# Fitting a helical minibinder to an AP endonuclease

The target, a family 2 AP endonuclease from Eubacteriales: MTLRKKQLALSNYPYYKHSFNYTLDSLQHLGATAIELYCCYPHFHIDDADLPHVAALKKNLGTHGMHPICLTPENGKYPINIAAEDPIARSRSIKTYAKCIQYANELECPTVQFHAGFNLLDCDYNKTWQRSVDSLNYLADIAEGYGVTITMEAAHKLATILNSSSQIAKMVAEIGSPNLTGMIDTLCLAHCNEDIHTAVKNIGPERIHHFHFSDCITTQPKNHLIPGSGDMDLDEILHVLSDINYKSYITIEIKSPYEYNPEEATRSSAEWILERLN

The starting binder, 94 residues long: MKKKKLSPEDQRLLKKLEQMDQKFLGRYLSERKRRRRGRRKLKNLAGSDGSDSRRRRRHLRRLRREDERLDRFRERWFRFRRFLRRFLRRLARR

Predicted complex (target, then binder):
Amino acid sequence: MTLRKKQLALSNYPYYKHSFNYTLDSLQHLGATAIELYCCYPHFHIDDADLPHVAALKKNLGTHGMHPICLTPENGKYPINIAAEDPIARSRSIKTYAKCIQYANELECPTVQFHAGFNLLDCDYNKTWQRSVDSLNYLADIAEGYGVTITMEAAHKLATILNSSSQIAKMVAEIGSPNLTGMIDTLCLAHCNEDIHTAVKNIGPERIHHFHFSDCITTQPKNHLIPGSGDMDLDEILHVLSDINYKSYITIEIKSPYEYNPEEATRSSAEWILERLN
Amino acid sequence: MKKKKLSPEDQRLLKKLEQMDQKFLGRYLSERKRRRRGRRKLKNLAGSDGSDSRRRRRHLRRLRREDERLDRFRERWFRFRRFLRRFLRRLARR
């Protein structure tokens, strides 16, 4: 096992129905140091913030012994579509992602996780793809300027135009920026009916710069579950990451149905994976 | 998360610093656009005969000089951003 315990990041994601103070206190109690920050009300929403707000956030995380390793803006509750045909929606979405990159730099956070945008079901996918390419070229230049890495997630067709590891690979190659790379989410593998070996092969081991880790019921892949409570072969996933000498962070990403006891769900998930890391 | 009230002087300075950061970003994006055009030109020369080897080498030297200028510009931007971060840390202590 080449994967190290220090590669584990925890997240505020399961705490989305609790205040931010409660969330940070709970994560501190669990001994969290590296965190992925899910950017949504009531914790921290990109469009509600400014630079003094980000500086206060950095101080608050620091006093709890934590630092962010990835910023992940909410794309659904505040519809973000950098590939939108409507230029107002597209421009607004790009501005939110550009702010996210700037804020990642201020937080000394090396990574952001983005979606490529989504296609309206009656619209031309290839035109949507081209609008996403144009937006990501612009955002990748901003990311290079700030020294931040963008990681692209594949998901269900209703959420984004990237629905497979081959499409991630195609987009990464088409942008051709060292600051725009891929990532893998275990639930999204199930959504896309794709195994971890294929995903790693298609993206390329050296182009995978972030990882979301959870279990699911693979026949109905709806929820990010505590490791061991679904039917995914998560041990195989860890072995594949070990074999490619994966060096970046692995974030435990769980949410529903753990709203009423997010600390226990997070603790249980952390214990499961830490027992398997070196 | 509550926004903290700033003194009028701190508000004016913050606004100026944000404008300066956006100016640095805008210049950086312009240079990146020039660099992409130069890289496309180099790629187009790659399949050329031996006489194009001199043009390719001349173009490579030009791209290297532009990269050095871009690196010096990024250095100035990073020094400015260190100042901006110190100011923001001071505001967060209040």

All structures and outcomes here are computed predictions, not laboratory measurements.

The site is mostly helical. On one side, target L51, P52, A55 and A56 offer a nonpolar patch. On the other, target Y138, I142, G145 and Y146 lie beside the acidic D141 and E144. Target Q102, N105 and E106 supply further polar partners.

The binder meets this surface with an N-terminal loop and two helices. Each mutant is built on, and compared with, the best design so far, called the reference.

## The nonpolar patch and the N-terminal loop

The first mutant, L88F/L91F/A92S, alters the end of helix 2. Binder L88 rests on target L51, L91 has no lasting contact, and A92 lies against target A55 and K59, with a backbone hydrogen bond to the latter. Together the mutations are expected to lower affinity sharply. Both phenylalanines reach target P52, and S92 shifts to target A56 while keeping the backbone bond. The rings may be too bulky or the serine too polar, but the contacts do not settle it.

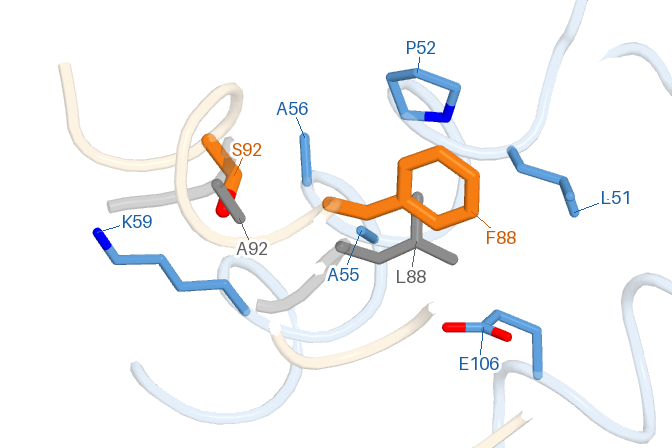
L88F and A92S near target L51, P52, A55, A56 and K59, with old side chains gray, new ones orange and target residues blue. In every panel, a dashed line is a polar contact in that particular model; the discussion ignores those that don't recur across predictions.

Next comes E18V/R85D/A92L. Binder E18 touches target L51, R85 hydrogen-bonds to target N105, and A92 sits against target A55 and K59. This form is predicted to perform on a par with the reference, which stays. V18 only grazes L51, and D85 gives up N105 and sits near the like-charged target E106. L92 adds target A56 and binder F78 meets target Y146, so gains may be offsetting losses.

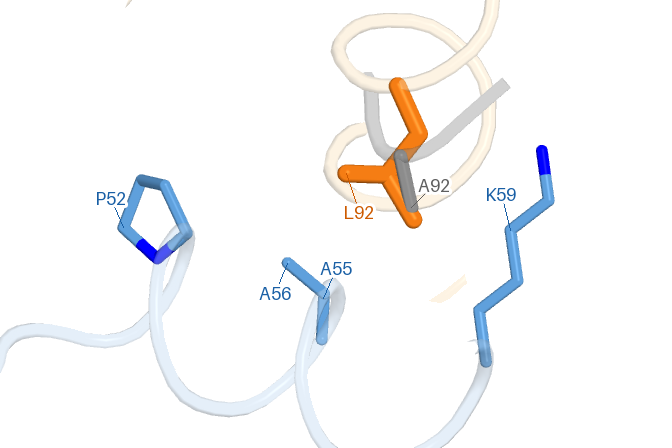
A92L beside target A55, A56 and K59.

K3A shortens a loop lysine that just brushes target D48 and D50. When it is introduced, predicted binding is essentially unchanged, and it is not kept. A3 touches target H53, while binder M1 loses that contact. The lysine's charge probably contributes little.

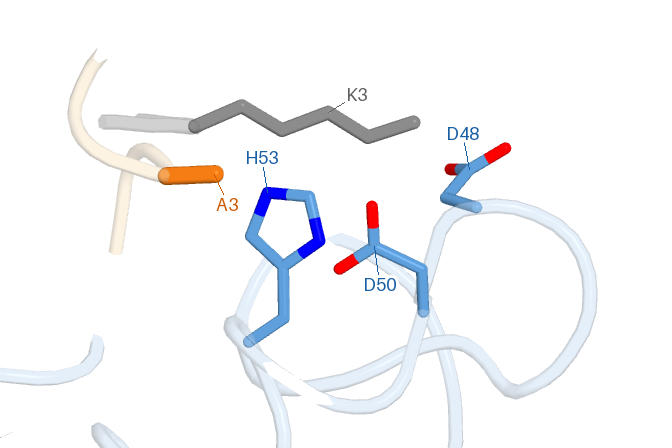
K3A with target D48, D50 and H53.

## Helix 1 and the acidic patch

Y28W enlarges a helix 1 residue that lies over target E144 and G145 and hydrogen-bonds to E144. The mutation is expected to raise affinity, and this mutant becomes the reference. W28 covers the same residues but now hydrogen-bonds to the backbone of target D141. Glycine leaves a flat spot on a helix, and the broad indole plausibly suits it while placing its NH near a backbone carbonyl.

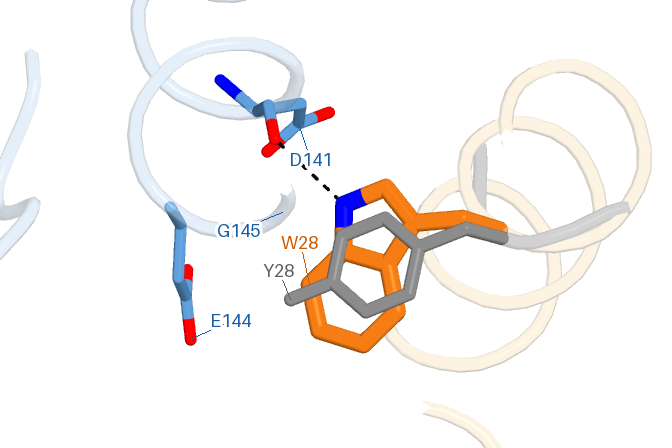
Y28W against target D141, E144 and G145.

M1F/R32M/R93N spans the chain. In the new reference, binder M1 has no stable contact, R32 forms salt bridges with target D141 and E144, and R93 skims target K59. This form is predicted to perform better than the reference and replaces it. F1 settles against target H53, A56 and L57, perhaps anchoring the loop. M32 still touches D141, binder R35 takes over the bridge to E144, and N93 remains marginal. No mutation can be credited alone.

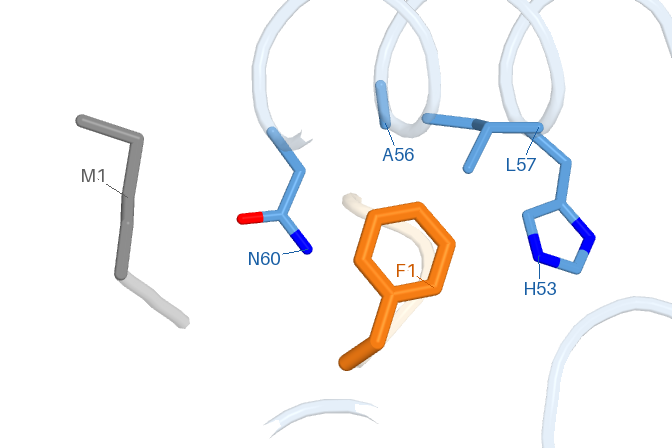
M1F near target H53, A56 and L57, with the old binder laid onto the new pose.

L25R/M32E/R36E changes the contact face of helix 1. Binder L25 leans on target I142, while M32 touches target D141 and R36 forms a salt bridge with it. With these mutations, predicted binding is greatly weakened, and the mutant is dropped. It has no reliable modelled placement, so its contacts are unknown. Likely liabilities are the glutamates facing an acidic patch and a charge where leucine met isoleucine.

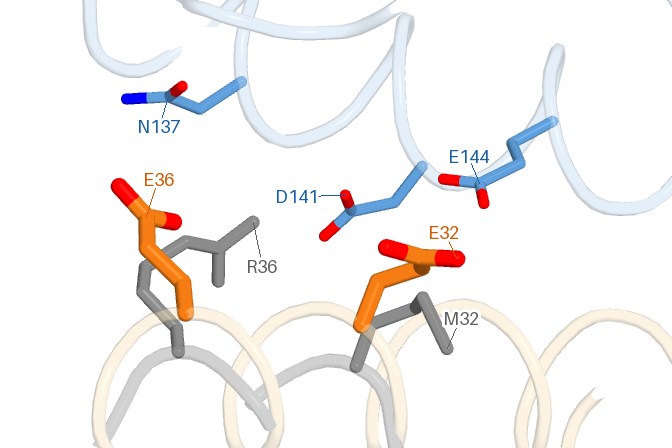
R36E and M32E near target N137, D141 and E144, with the mutant laid onto the reference's pose.

## Around target G145, and the binder's periphery

R74H replaces a helix 2 arginine that hydrogen-bonds to the backbone of target E144. It is expected to leave affinity intact, and the reference stands. H74 bonds to the backbone of neighbouring target G145 instead and rests against it, while binder F78 loses target Y146. One backbone partner seems about as useful as the other.

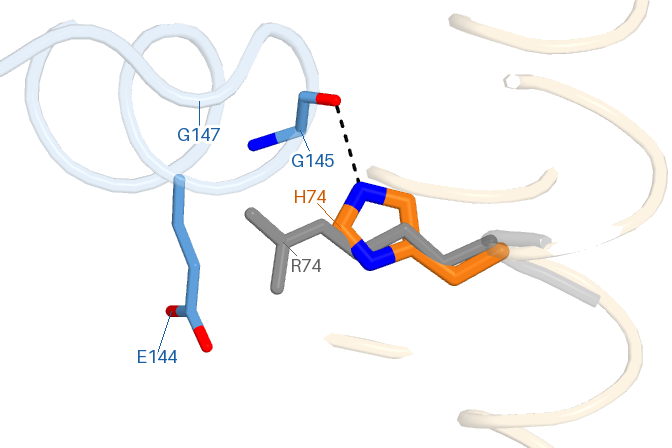
R74H beside target E144, G145 and G147.

In K4P/E9A/F80H, binder K4 starts near the like-charged target K59, and neither E9 nor F80 holds a contact. The mutant is computed to bind about as well as the reference and is set aside. P4 meets target P52, as do binder L6 and L88, but binder D21 loses its hydrogen bond to target Q102. Any benefit from easing the repulsion may be small or cancelled.

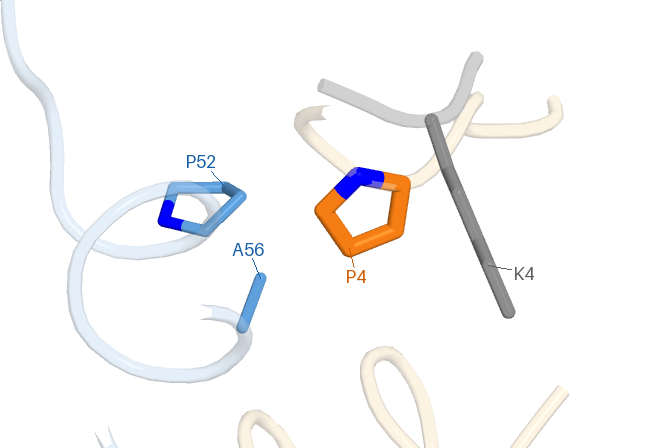
K4P near target P52 and A56.

S30K puts a charge at a helix 1 position with no regular target partner. Modelled binding is essentially unchanged, so the reference keeps serine. K30 finds no partner either, which probably explains the indifference.

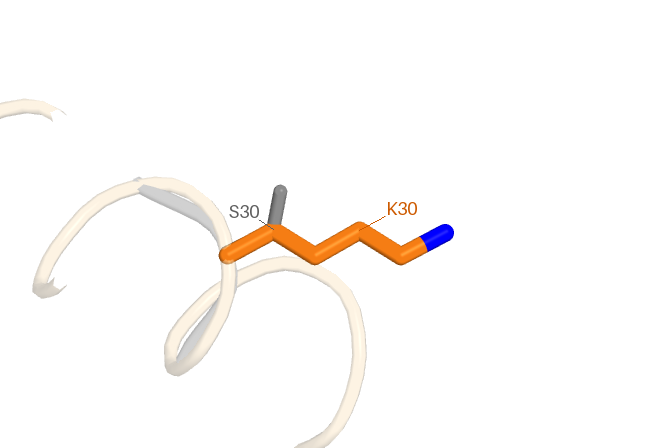
S30K, with no target residue close enough to draw.

F78L removes a binder ring that lies against target Y146. Affinity is expected to hold, and the reference is unchanged. L78 only skims target G145, binder R74 gains a bond to the G145 backbone, and binder F1 loses target H53. The ring at 78 appears dispensable.

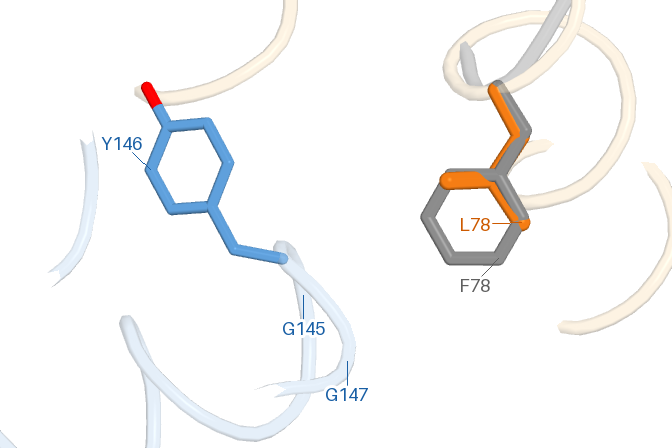
F78L with target G145, Y146 and G147.

## The middle of the site: target N105, E106 and Y146

L29K/R81K/L88G involves both helices. Binder L29 nestles among target Y138, D141 and I142. R81 hydrogen-bonds to target N105 and lies along target Y146, and L88 touches target L51 and E106. This form is predicted to perform far worse than the reference and is discarded. K29 hydrogen-bonds to Y138 and K81 adds a salt bridge to E106, but G88 loses hold of the target. The new polar links probably cannot repay the loss of the leucines, and glycine may also loosen the helix.

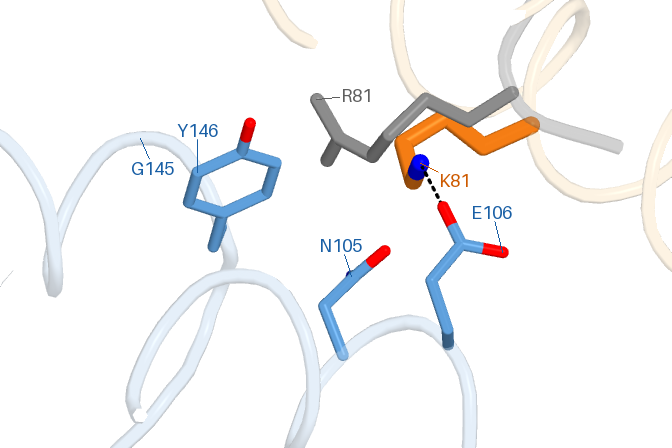
R81K near target N105, E106 and Y146.

W77M/R81Y/R85H runs along one face of helix 2. Binder W77 covers target G145 and Y146, and both arginines hydrogen-bond to target N105. R85 also touches target E106 and E108, close to the positive target K58. Once these mutations are introduced, predicted binding falls steeply, and they are not kept. No dependable bound arrangement emerges. Losing the large ring and the long hydrogen-bond donors together may undo the middle of the interface.

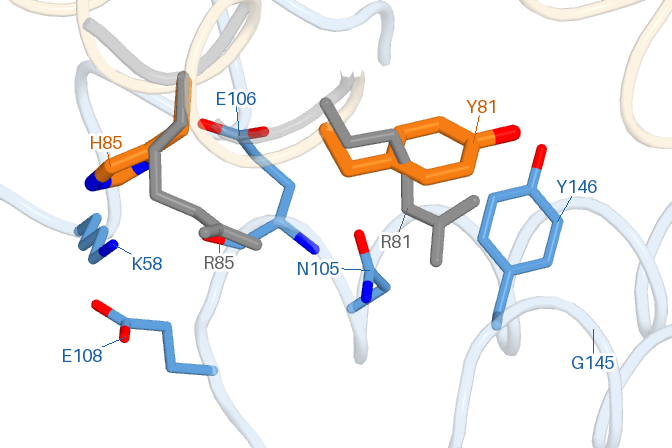
R85H and R81Y near target K58, N105, E106, E108 and Y146, with the mutant laid onto the reference's pose.

D21E/F78Y/R85L stays in this region. Binder D21 hydrogen-bonds to target Q102 and Y146, F78 touches Y146, and R85 bonds to target N105. The combination is expected to leave affinity intact and is not adopted. E21 keeps Y146 but loses Q102, and L85 touches only target E106. Y78 hydrogen-bonds to N105 and to the target backbone at G145 and Y146, possibly compensating. As with the earlier R85D mutant, arginine at 85 looks replaceable, at least alongside other changes.

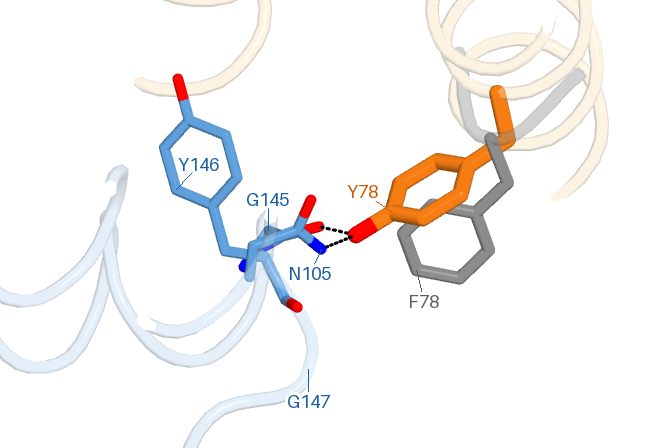
F78Y among target N105, G145, Y146 and G147.

## Outlying positions and the tip of helix 2

K33A trims a helix 1 lysine that makes no sustained contact. This form is predicted to match the reference, which stays. A33 is equally uninvolved, suggesting that this charge matters little to the interface.

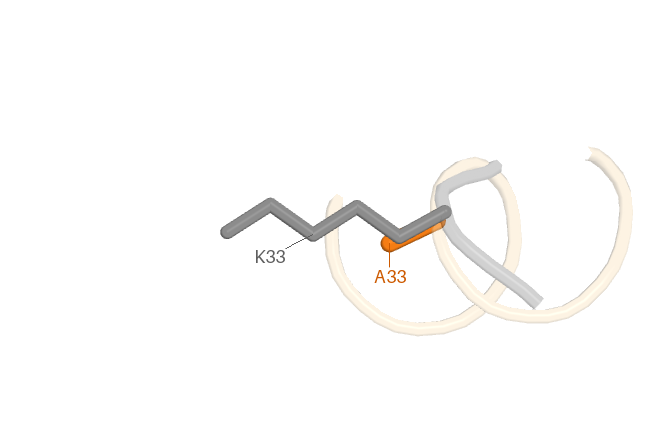
K33A, with no target residue near enough to show.

A92V enlarges the binder alanine beside target A55 and K59. With it in place, computed binding is much the same, and alanine is retained. V92 keeps those contacts and the backbone bond to K59, and adds target A56. There seems to be room for a larger nonpolar group here, but little reward.

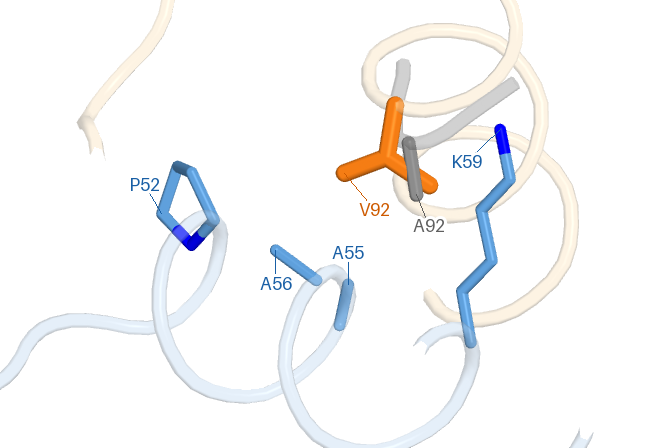
A92V beside target A55, A56 and K59.

E75K reverses the charge of a helix 2 residue with no persistent contact. It is expected to preserve affinity and is not carried forward. K75 does not engage the target either, so its charge probably goes largely unfelt.

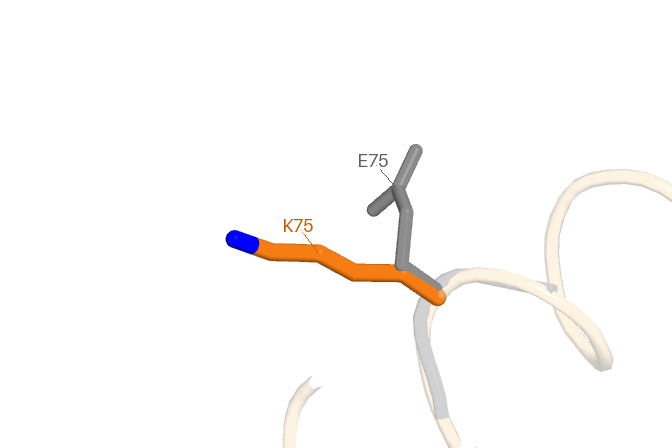
E75K, with no target residue within drawing range.

In L6W/R35H/L88R, binder L6 starts by grazing target P52, R35 forms a salt bridge with target E144, and L88 touches target L51 and E106. This form is predicted to perform worse than the reference and is rejected. W6 rests on P52 and R88 adds a salt bridge to E106, but H35 disengages. Binder L14, E18 and D21 also lose target P52, L51 and Q102, respectively. The larger side chains may push helix 1 aside, a cost that new salt bridges from binder R74 and R89 apparently cannot cover.

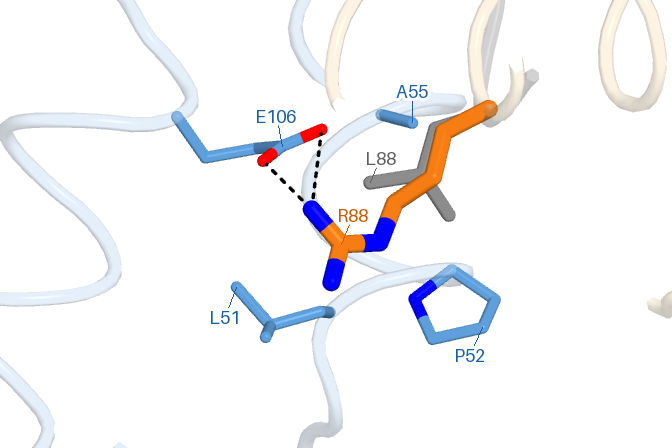
L88R near target L51, P52, A55 and E106.

## What the target surface wants

The best design carries M1F/Y28W/R32M/R93N. It is predicted to bind better than the starting binder, with a confidently modelled interface.

Its sequence: FKKKKLSPEDQRLLKKLEQMDQKFLGRWLSEMKRRRRGRRKLKNLAGSDGSDSRRRRRHLRRLRREDERLDRFRERWFRFRRFLRRFLRRLANR

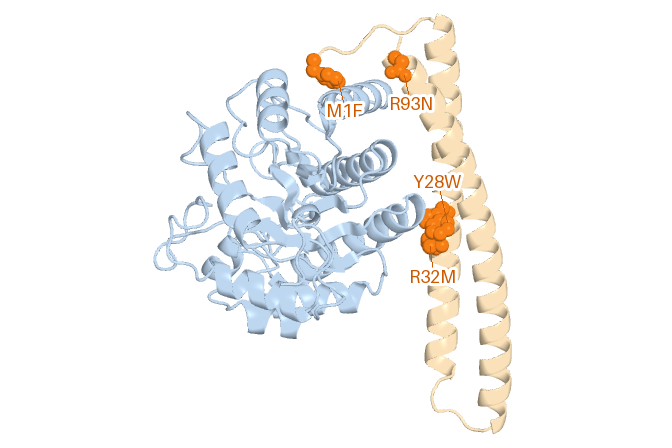
The final complex, with the target pale blue, the binder pale orange and the side chains changed from the start as orange spheres.

On helix 1, the predictions favor tryptophan at binder position 28, lying over target E144 and G145. It is the only mutation to improve predicted binding by itself. Around it, the best design keeps binder L25 and L29 against target I142, D21 as a hydrogen-bond partner, and R35 and R36 facing the target's acids. Phenylalanine at position 1 and methionine at 32 are favored as part of a set with R93N.

On helix 2, the predictions favor keeping binder W77 over target G145 and Y146, R81 reaching target N105, and a medium-sized nonpolar residue, L88, against target L51. Every mutant that alters one of these fares worse, though always with other mutations present. Binder positions 74, 78, 85 and 92 accept some substitutions, and charge changes at 3, 30, 33 and 75 make little difference.

The predictions argue against combinations that point acids at target D141 and E144, put charges in place of the contacting leucines, or crowd or vacate the spot beside target L51. Added salt bridges do not rescue the mutants that disturb this nonpolar fit.